# Antibody changes at the interface with Enterococcus acylphosphatase

The target was acylphosphatase from Enterococcus, a small enzyme that hydrolyses acyl phosphates. The site combined exposed loops, an adjacent helix and a strand near the C-terminus, and the binder was an antibody Fv.

Target sequence: MSQAVVKYRMNVAGVVQGVGFRYMTKILADELGINGTVKNEMDGSVTIEAVGNYQDMSLFIERVKASPAPYGRVDKFQIEKDTTIPDYTKFKVTY

Starting antibody: VH: EVQLVESGGNLVQPGGSLRLSCEVSGFTFNNSPSSWVRQAPGQGLEWLSIIINPNNISYAESVKDRFTISRPDSKNTLYLQMNSLRAEDTGTYFCARLISDVETYKFVWGQGTTVTVSS VL: DIQMTQSPSSLSASVGDRVTITCQASQDIRIFLNWYQQKPGKAPKLLIYGAKNLATGVSSKFSGSGSGTHFTLTISSLQPEDIATYYCQQFYSRSSSFGGGTKVEIK

The predicted pose of the binder on its target:
């Protein structure tokens, strides 16, 4: 069936803090129906937890890798499937 | 309300130097992307430089090695040091600053300061 | 350097018309494109960022689309307050660049 729910943890590094990256990631997630979280890490990276169907998730991942923020730049992208991610019902910025 | 005010525009001879300042009034932000853009009389916009953070500074090829953008302390004052000025550098110089949070994404622009390079 | 070619350089349209402005990049810039409006004697105003996203406080009559090398700005119903020059700007490369501008007038 095409509606399988997948859960991914992503970490992005580069020019991703102070440039509206979290704001644009939330906008993108809301557009695609992806639930989860986005937060700045102390090392300057951004971590995303994402829950959604496979098709929407694939597009979400592509758009995050391309940086949703015009002044942002993703230089390093790490992703892993993580079944311990909660079944979020919305997408929010965390700290 | 955040407002940006440029200053330091003047009449200067070719080969001269000038330093532009951009000061923030109203509620203060720090560490946001900040840019200089110029516009020659009757012409389009020309991007000059941006400082995203101390490790991410870029310049247009036309001003590279002659102009230096800086934000030297925790204050939200942006500078453009312009050396070896040419007649083609004549124009209005704007500063711009990204205001972004979880609900907001916009650039705030100053009103501009005029630089004239003429003998 | 990435060249941005903007078309048309000027246009004249009637109140209520749908207006489309295009911008071509000399190489793939993905989505790293902004659109600005500038009225005479005023500073530019950000309309669209990241090719398609409306800036805070901007009317939904403005819309952006495109990726890669071809981008459009659309004004759904032209009004007198939309008389301005419109610019695209790329932020893909280390240096940025503007298109040449499109002057929009009411005939």
């Amino acid at each position: 069936m095409s509606q399988a729910v997948v859960k991914y943890r992503m970490n992005v590094a580069g020019v991703v803090q102070g440039v509206g990256f979290r704001y644009m990631t939330k906008i993108l997630a809301d557009e695609l129906g992806i639930n989860g979280t986005v937060k700045n890490e102390m090392d300057g990276s951004v971590t995303i937890e994402a829950v959604g169907n496979y098709q929407d998730m694939s597009l979400f991942i592509e758009r995050v890798k391309a940086s949703p923020a015009p002044y942002g730049r993703v230089d390093k992208f790490q992703i892993e499937k993580d079944t311990t991610i909660p079944d979020y019902t919305k997408f929010k910025v965390t700290y | 309300e955040v407002q940006l005010v440029e200053s330091g525009g003047n009449l200067v001879q070719p080969g001269g130097s000038l330093r532009l300042s951009c000061e923030v009034s109203g509620f203060t932000f720090n560490n946001s992307p900040s840019s200089w853009v110029r516009q020659a009389p009757g012409q389009g916009l020309e991007w000059l430089s941006i400082i995203i953070n101390p490790n991410n500074i870029s310049y247009a090829e036309s001003v590279k090695d002659r102009f230096t953008i800086s934000r030297p302390d925790s204050k939200n004052t942006l500078y453009l040091q312009m050396n070896s000025l040419r007649a083609e550098d004549t124009g209005t110089y704007f500063c711009a600053r990204l205001i972004s949070d979880v609900e907001t994404y916009k650039f705030v622009w100053g009103q501009g300061t005029t630089v004239t390079v003429s003998s | 350097d990435i060249q941005m070619t903007q078309s048309p350089s000027s246009l004249s349209a009637s109140v209520g018309d749908r207006v489309t402005i295009t911008c071509q990049a000399s190489q793939d810039i993905r989505i790293f494109l902004n659109w600005y409006q500038q009225k005479p004697g005023k500073a530019p105003k950000l309309l669209i960022y990241g090719a398609k996203n409306l800036a805070t406080g901007v009317s939904s009559k403005f819309s952006g689309s495109g990726s890669g090398t071809h981008f459009t700005l659309t004004i759904s119903s032209l009004q007198p307050e939309d008389i301005a020059t419109y610019y695209c700007q790329q932020f893909y490369s280390r240096s940025s660049s503007f298109g040449g501008g499109t002057k929009v007038e009411i005939k």

All structures and binding outcomes came from computational prediction of each variant's interface, and none was measured. Antibody residues are marked VH or VL and numbered sequentially along each chain, while unmarked residues belong to the target.

In the starting model, Y71 was surrounded by VH P33, VH I50, VH F107 and VL F91, with VL F32 against neighbouring P70. Along the helix, VH Y105 met Y23, VL Y49 covered Y23 and M24, and VL K52 formed a salt bridge with E31. VH L98 rested on V19, and VH V102 on V93. Each mutant was built from and compared with the reference, the best design up to that point.

## 1. VL Y92N

VL Y92N, in CDR-L3, was predicted to be neutral and was not kept. Neither tyrosine nor asparagine held a steady contact with the target, which probably made the ring dispensable. Elsewhere, VL R30 gained a hydrogen bond to the A66 backbone and VL F32 reached A69, without evident benefit.

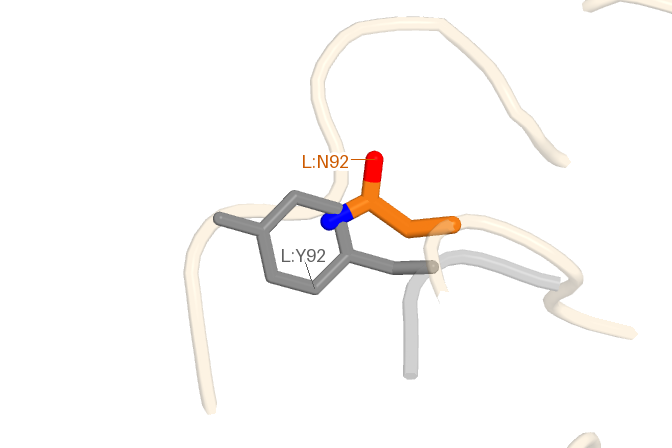
VL Y92N is shown with the old side chain gray and the new one orange; target residues, blue in other close-ups, are too distant to be drawn. In every panel, a dashed line is a polar contact in that particular model; the text counts only contacts that most of the models share.

## 2. VL F91H

Computed binding stayed about level with VL F91H, and the reference stood. In CDR-L3, phenylalanine had leaned on Y71, whereas the smaller, more polar histidine lay against P70. VH V102 also reached Y95. The new ring appeared to trade one loop contact for another of similar value.

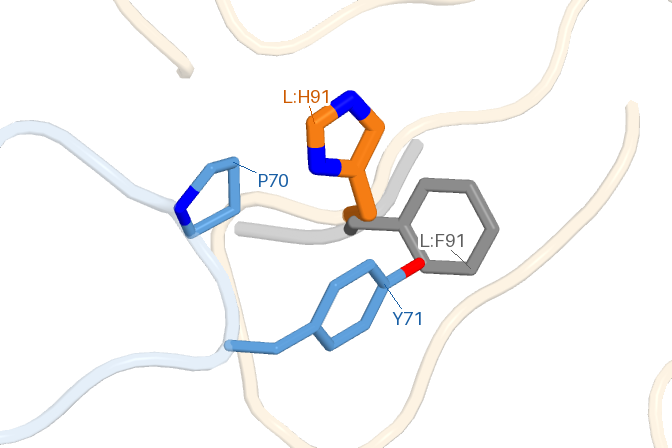
VL F91H is shown beside P70 and Y71.

## 3. VH I52R, VH Y105W, VL G50L and VL Y92L

Combining VH I52R, VH Y105W, VL G50L and VL Y92L sent computed binding sharply down, and the mutant was discarded. In the reference, VH Y105 lay against Y23, VH I52 grazed V15, V19 and Y71, and neither VL position had a steady partner. The mutant could not be placed reliably, so its contacts were unknown. A charge beside nonpolar residues or extra bulk near the helix may have interfered, but no change was tested alone.

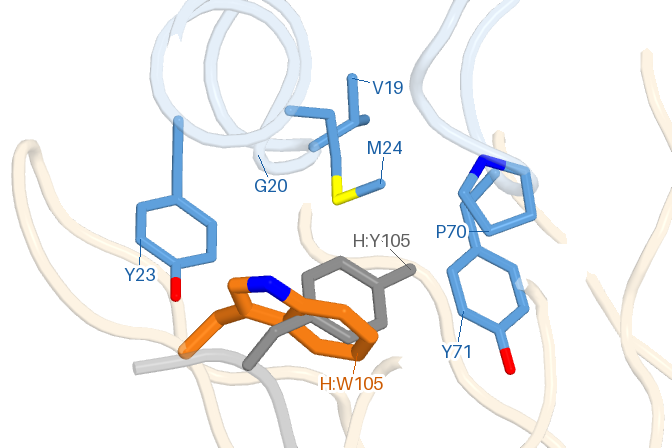
VH Y105W is shown with nearby target residues, including Y23, M24 and Y71.

## 4. VH I50V

VH I50V made little difference to computed binding and was not adopted. Valine, a carbon shorter than isoleucine, preserved the contact between this CDR-H2 position and Y71. Either branched aliphatic residue seemed sufficient to support the ring.

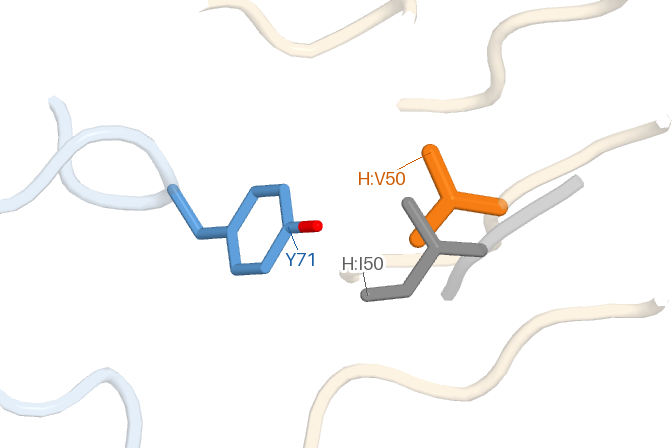
VH I50V is shown next to Y71.

## 5. VL R30W

The prediction for VL R30W was neutral, so arginine remained in CDR-L1. Where arginine had only brushed A66, tryptophan spread over L28 and R63. M24 passed from VL Y49 to VL F32, and VH V102 met Y95. The broader contact of the indole thus brought no net predicted gain.

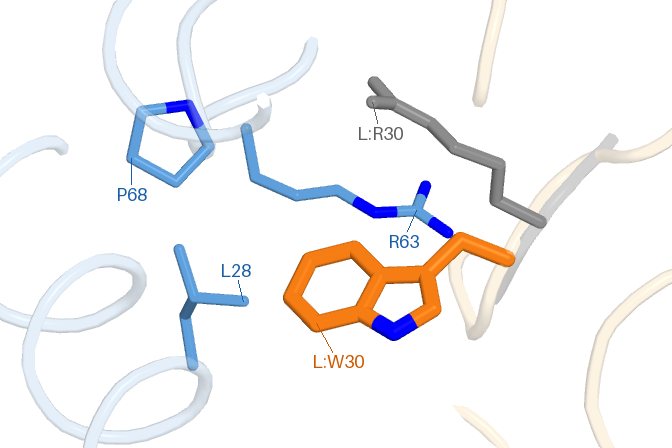
VL R30W is shown with L28, R63 and P68.

## 6. VH N56K, VH F107L, VL T56V and VL F91S

The mutant carrying VH N56K, VH F107L, VL T56V and VL F91S was predicted to be deleterious and was dropped. Both phenylalanines had flanked Y71, but VH L107 made no steady contact and VL S91 only skimmed P70 and Y71. VH K56 lost the asparagine's faint contact with V15, and VL position 56 stayed out of contact.

A new hydrogen bond from VH S100 to the G20 backbone and contact between VH V102 and Y95 did not compensate. Thinner cover around Y71 was a plausible cause, although the changes were not separated.

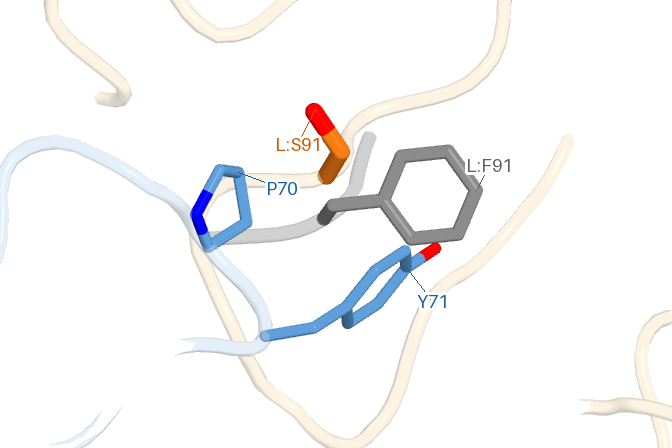
VL F91S is shown beside P70 and Y71.

## 7. VH S100Q

VH S100Q left computed binding essentially unchanged and was not retained. The CDR-H3 serine had been at the fringe of G20 and Y23, and the longer glutamine settled against G20. VH V102 again reached Y95. Neither added contact appeared to contribute much.

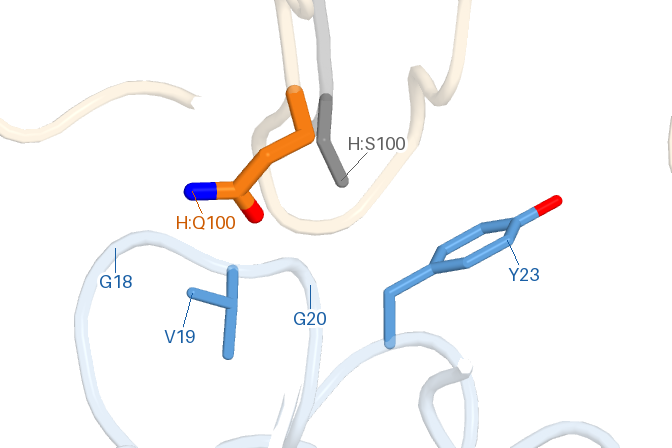
VH S100Q is shown with G18, V19, G20 and Y23.

## 8. VH I50W

Computed binding went down with VH I50W, so isoleucine stayed. Tryptophan kept the contact with Y71 and added a hydrogen bond to it, but the antibody shifted on the target. VL F32 now met M24, VL Y49 met I27 and VH V102 met Y95. Since valine had been tolerated here, the indole was probably too large for the original arrangement around Y71.

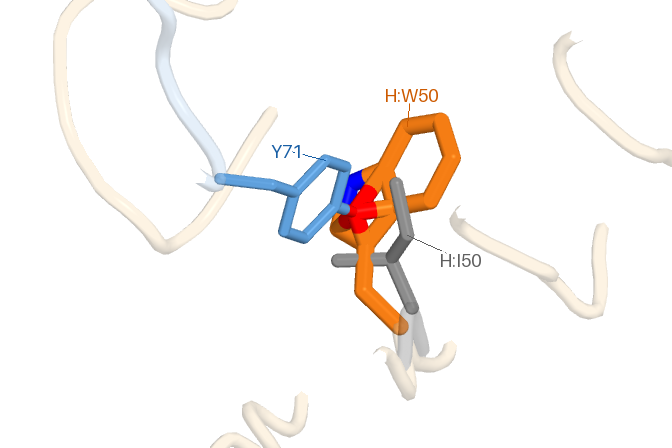
VH I50W is shown next to Y71.

## 9. VL F91V

VL F91V was predicted to be strongly beneficial, and this mutant became the reference. Phenylalanine had engaged Y71 alone, whereas valine fitted against both P70 and Y71. VL R30 gained hydrogen bonds to the backbones of A66 and S67, and VH V102 contacted Y95.

A compact aliphatic side chain may have let the target loop seat more closely than either ring allowed, while offering nonpolar surface that serine lacked. The Y95 contact was an unlikely explanation, having also appeared in neutral and deleterious mutants.

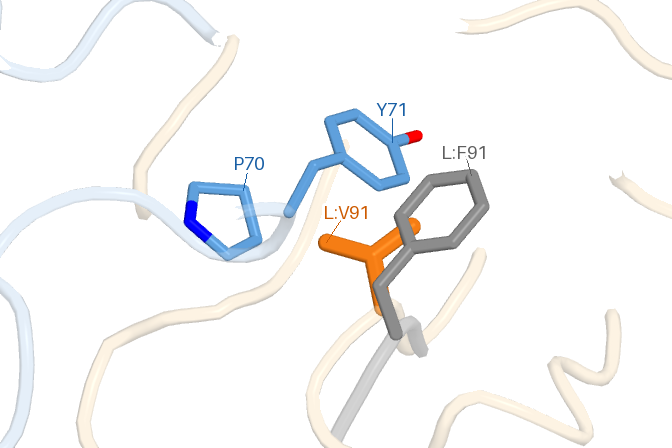
VL F91V is shown beside P70 and Y71.

## 10. VL F32Y and VL K52A

Together, VL F32Y and VL K52A lowered computed binding, and neither was kept. VL F32 had covered P68, A69 and P70. Tyrosine hydrogen-bonded to the P68 backbone but lay against P70 only, while alanine in CDR-L2 removed the salt bridge to E31.

VL R30 also lost its hold on A66 and S67 and came close to R63, another positive charge. The missing salt bridge, the disturbed loop contacts or both could have accounted for the decline.

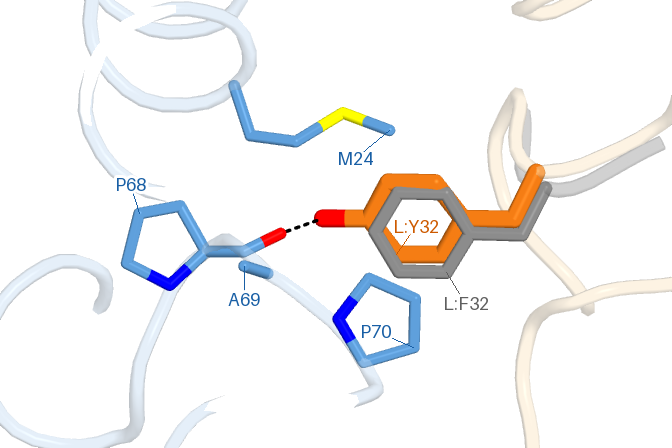
VL F32Y is shown with M24, P68, A69 and P70.

## 11. VH I50L, VH S100D, VH T104I and VL V91A

A large fall in computed binding followed VH I50L, VH S100D, VH T104I and VL V91A, leaving the reference in place. VH L50 still met Y71, and VH I104 lost the threonine's slight contact with Y23. Unlike the loosely engaged serine, VH D100 lay against G18 and hydrogen-bonded to the backbone of G18, V19 and G20. VH Y105 also reached G20.

However, VL A91 scarcely reached P70 and Y71, VL R30 lost its bond to S67 and its close fit against A66, and VL F32 left A69. This loosening, perhaps with the cost of stripping water from aspartate, may have outweighed the new hydrogen bonds.

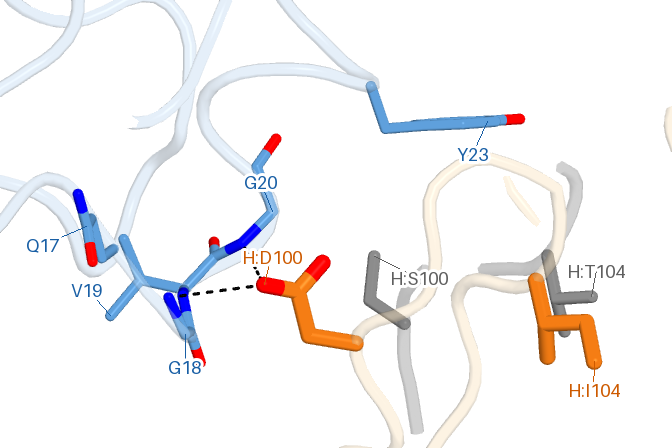
VH S100D and VH T104I are shown with Q17, G18, V19, G20 and Y23.

## 12. VH P33Y, VH I52V, VL N53I and VL V91I

VH P33Y, VH I52V, VL N53I and VL V91I were jointly predicted to be highly deleterious and were set aside. VH P33 had contacted V19 and Y71, but tyrosine kept only Y71. Shortening VH I52 exchanged its Y71 contact for a glancing one with V15. VL I91 met P70 and Y71 as valine had, and VL position 53 stayed marginal to the helix.

VH S32 gained a hydrogen bond to the G18 backbone, while VH N56 lost one to R73. The main losses lay in CDR-H1 and CDR-H2, suggesting a poorer fit there without singling out any change.

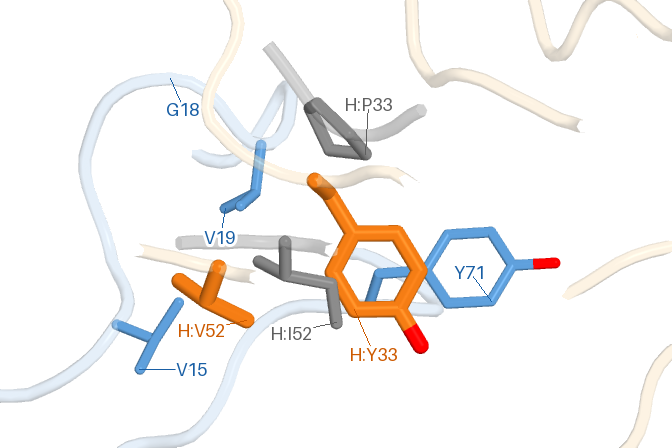
VH P33Y and VH I52V are shown with V15, G18, V19 and Y71.

## 13. VH L98Y

With VH L98Y, computed binding went down, and the change was rejected. Tyrosine in CDR-H3 retained the leucine's contact with V19 and extended to G20, so the contacts did not explain the result. One possibility was that its hydroxyl became partly buried without a hydrogen-bond partner.

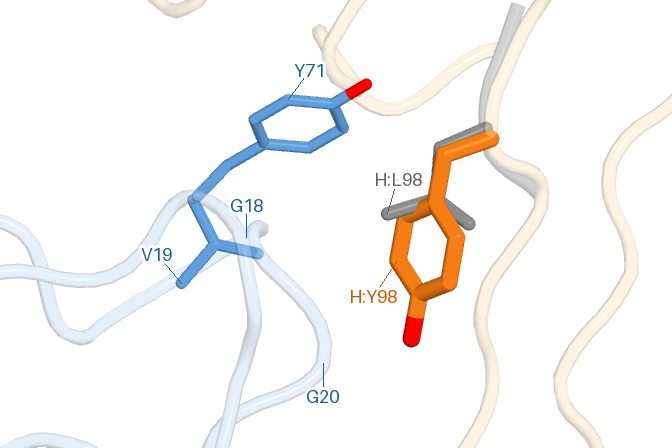
VH L98Y is shown with G18, V19, G20 and Y71.

## 14. VH D101F, VH T104W, VL R30I and VL F32I

Computed binding dropped steeply with VH D101F, VH T104W, VL R30I and VL F32I, and none was carried forward. The original VH residues had only grazed Y23, whereas VL R30 and VL F32 had held the stretch from A66 to P70. No dependable arrangement emerged for the mutant. Isoleucine could supply neither arginine's side-chain hydrogen bonds nor phenylalanine's flat face, although the bulkier CDR-H3 might equally have been responsible.

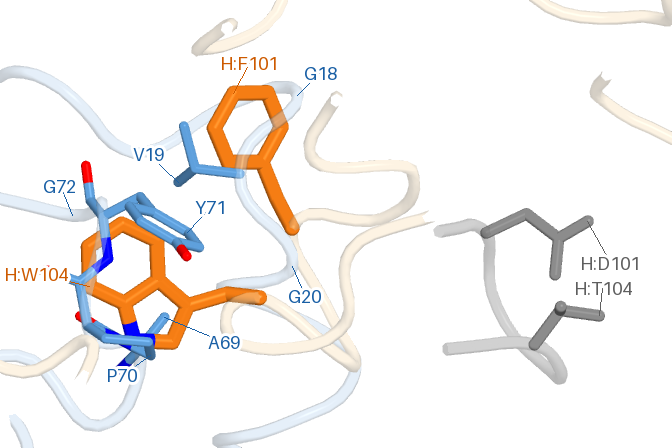
VH T104W and VH D101F are overlaid on the reference pose, with G18 to G20 and A69 to G72.

## 15. VH L98F and VL Y92N

Pairing VH L98F with VL Y92N was predicted to be beneficial, and both entered the reference. Where leucine had met only V19, VH F98 spanned V19, G20 and Y71, although VH P33 lost contact with V19. VL N92 lightly touched P70 and Y71, where tyrosine had made no steady contact. Its neighbour VL S93 settled against Y71 and formed a main-chain hydrogen bond with P70.

The contrast with VH L98Y suggested that a ring without a hydroxyl suited this nonpolar spot between the loops. However, VL Y92N had been neutral only in an earlier background and may have contributed here.

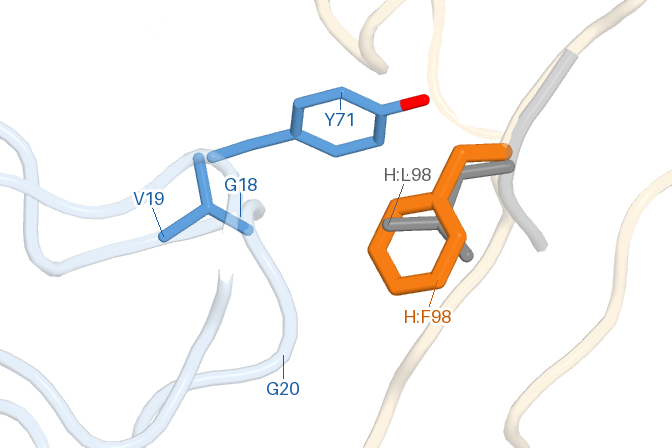
VH L98F is shown with G18, V19, G20 and Y71.

## 16. VH S100G, VH D101N, VL Y49R and VL R94E

The set of VH S100G, VH D101N, VL Y49R and VL R94E was predicted to be severely deleterious and was not kept. In the reference, the framework residue VL Y49 had covered Y23 and M24 and hydrogen-bonded to Y23. VL R94 had been near the like-charged R73, and both VH residues had made only slight contacts.

The mutant's position was too uncertain to show whether VL E94 paired with R73. Placing a charge against the helix or making CDR-H3 more flexible with glycine could each have been costly.

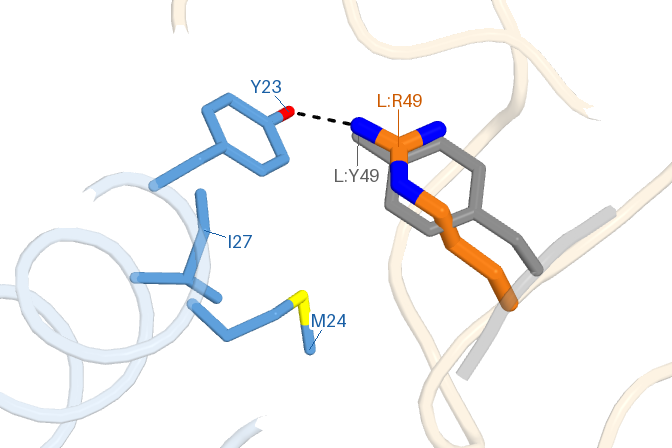
VL Y49R is shown with Y23, M24 and I27.

## 17. VH S34M, VH N56E, VH V102A and VL V91L

Computed binding went up with VH S34M, VH N56E, VH V102A and VL V91L, making this mutant the reference. VH N56 had hydrogen-bonded to R73, and the longer, negatively charged glutamate formed a salt bridge with it while resting against V15. VH A102 preserved the contacts with V93 and Y95, VL L91 preserved those with P70 and Y71, and VH position 34 had no steady partner before or after.

VL S93 lost its contacts with P70 and Y71. The salt bridge offered the most direct explanation for the gain, but its contribution was not isolated.

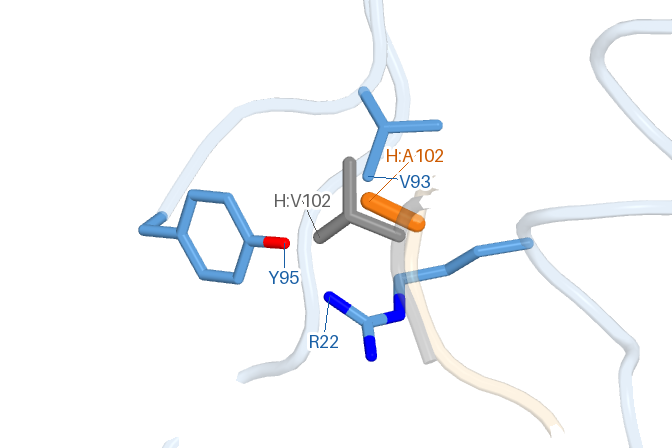
VH V102A is shown with R22, V93 and Y95.

## 18. VH E103Y and VL R94P

VH E103Y with VL R94P greatly reduced computed binding, and the reference was retained. VH position 103 stayed peripheral, with tyrosine brushing Y95 as well as Y23. VL R94 had hydrogen-bonded to the Y71 backbone despite lying near R73, whereas proline made no steady contact. Proline cannot donate a hydrogen bond and restricts the backbone, which may have outweighed any relief of charge repulsion, though a cost from VH E103Y could not be excluded.

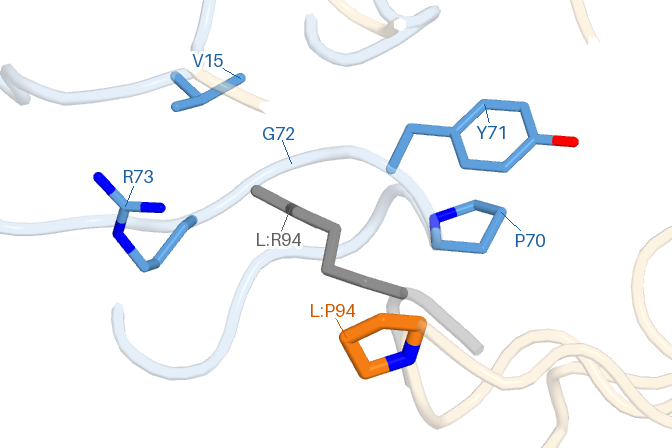
VL R94P is shown with V15, P70, Y71, G72 and R73.

## Final design and the target's preferences

The best design was mutant 17, with predicted binding far above that of the starting antibody. It carried VH S34M, VH N56E, VH L98F, VH V102A, VL F91L and VL Y92N.

Final antibody: VH: EVQLVESGGNLVQPGGSLRLSCEVSGFTFNNSPMSWVRQAPGQGLEWLSIIINPNEISYAESVKDRFTISRPDSKNTLYLQMNSLRAEDTGTYFCARFISDAETYKFVWGQGTTVTVSS VL: DIQMTQSPSSLSASVGDRVTITCQASQDIRIFLNWYQQKPGKAPKLLIYGAKNLATGVSSKFSGSGSGTHFTLTISSLQPEDIATYYCQQLNSRSSSFGGGTKVEIK

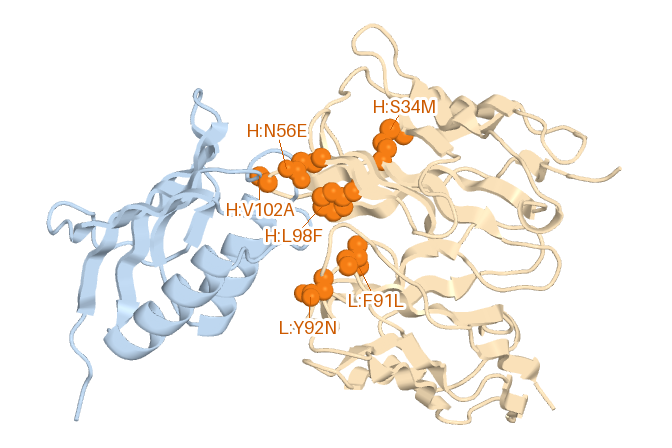
The final complex is shown with the target pale blue, the antibody pale orange and the side chains that differ from the start as orange spheres.

The predictions favored a close-fitting, nonpolar enclosure for P70 and Y71. The clearest preference was for a medium-sized aliphatic residue at VL position 91, where valine helped alone and leucine was part of a later gain. VH P33, VH I52, VH F107 and isoleucine or valine at VH position 50 lined the enclosure, while VH F98 linked it to V19 and G20.

Around this core, the favored designs kept aromatic faces at VL F32 for P68 to P70, and at VL Y49 and VH Y105 for Y23 and M24. Complementary charges paired VH E56 with R73 and VL K52 with E31. VL R30 and VL R94 hydrogen-bonded to the target backbone, and a small nonpolar residue at VH position 102 sufficed for V93 and Y95. Support for these features came mostly from combined changes.

The predictions disfavored tryptophan at VH position 50 and tyrosine at VH position 98. Less directly, they argued against very small residues at VL position 91, arginine at VL position 49 and proline at VL position 94. Added hydrogen bonds did not raise computed binding when the fit around the Y71 loop was disturbed.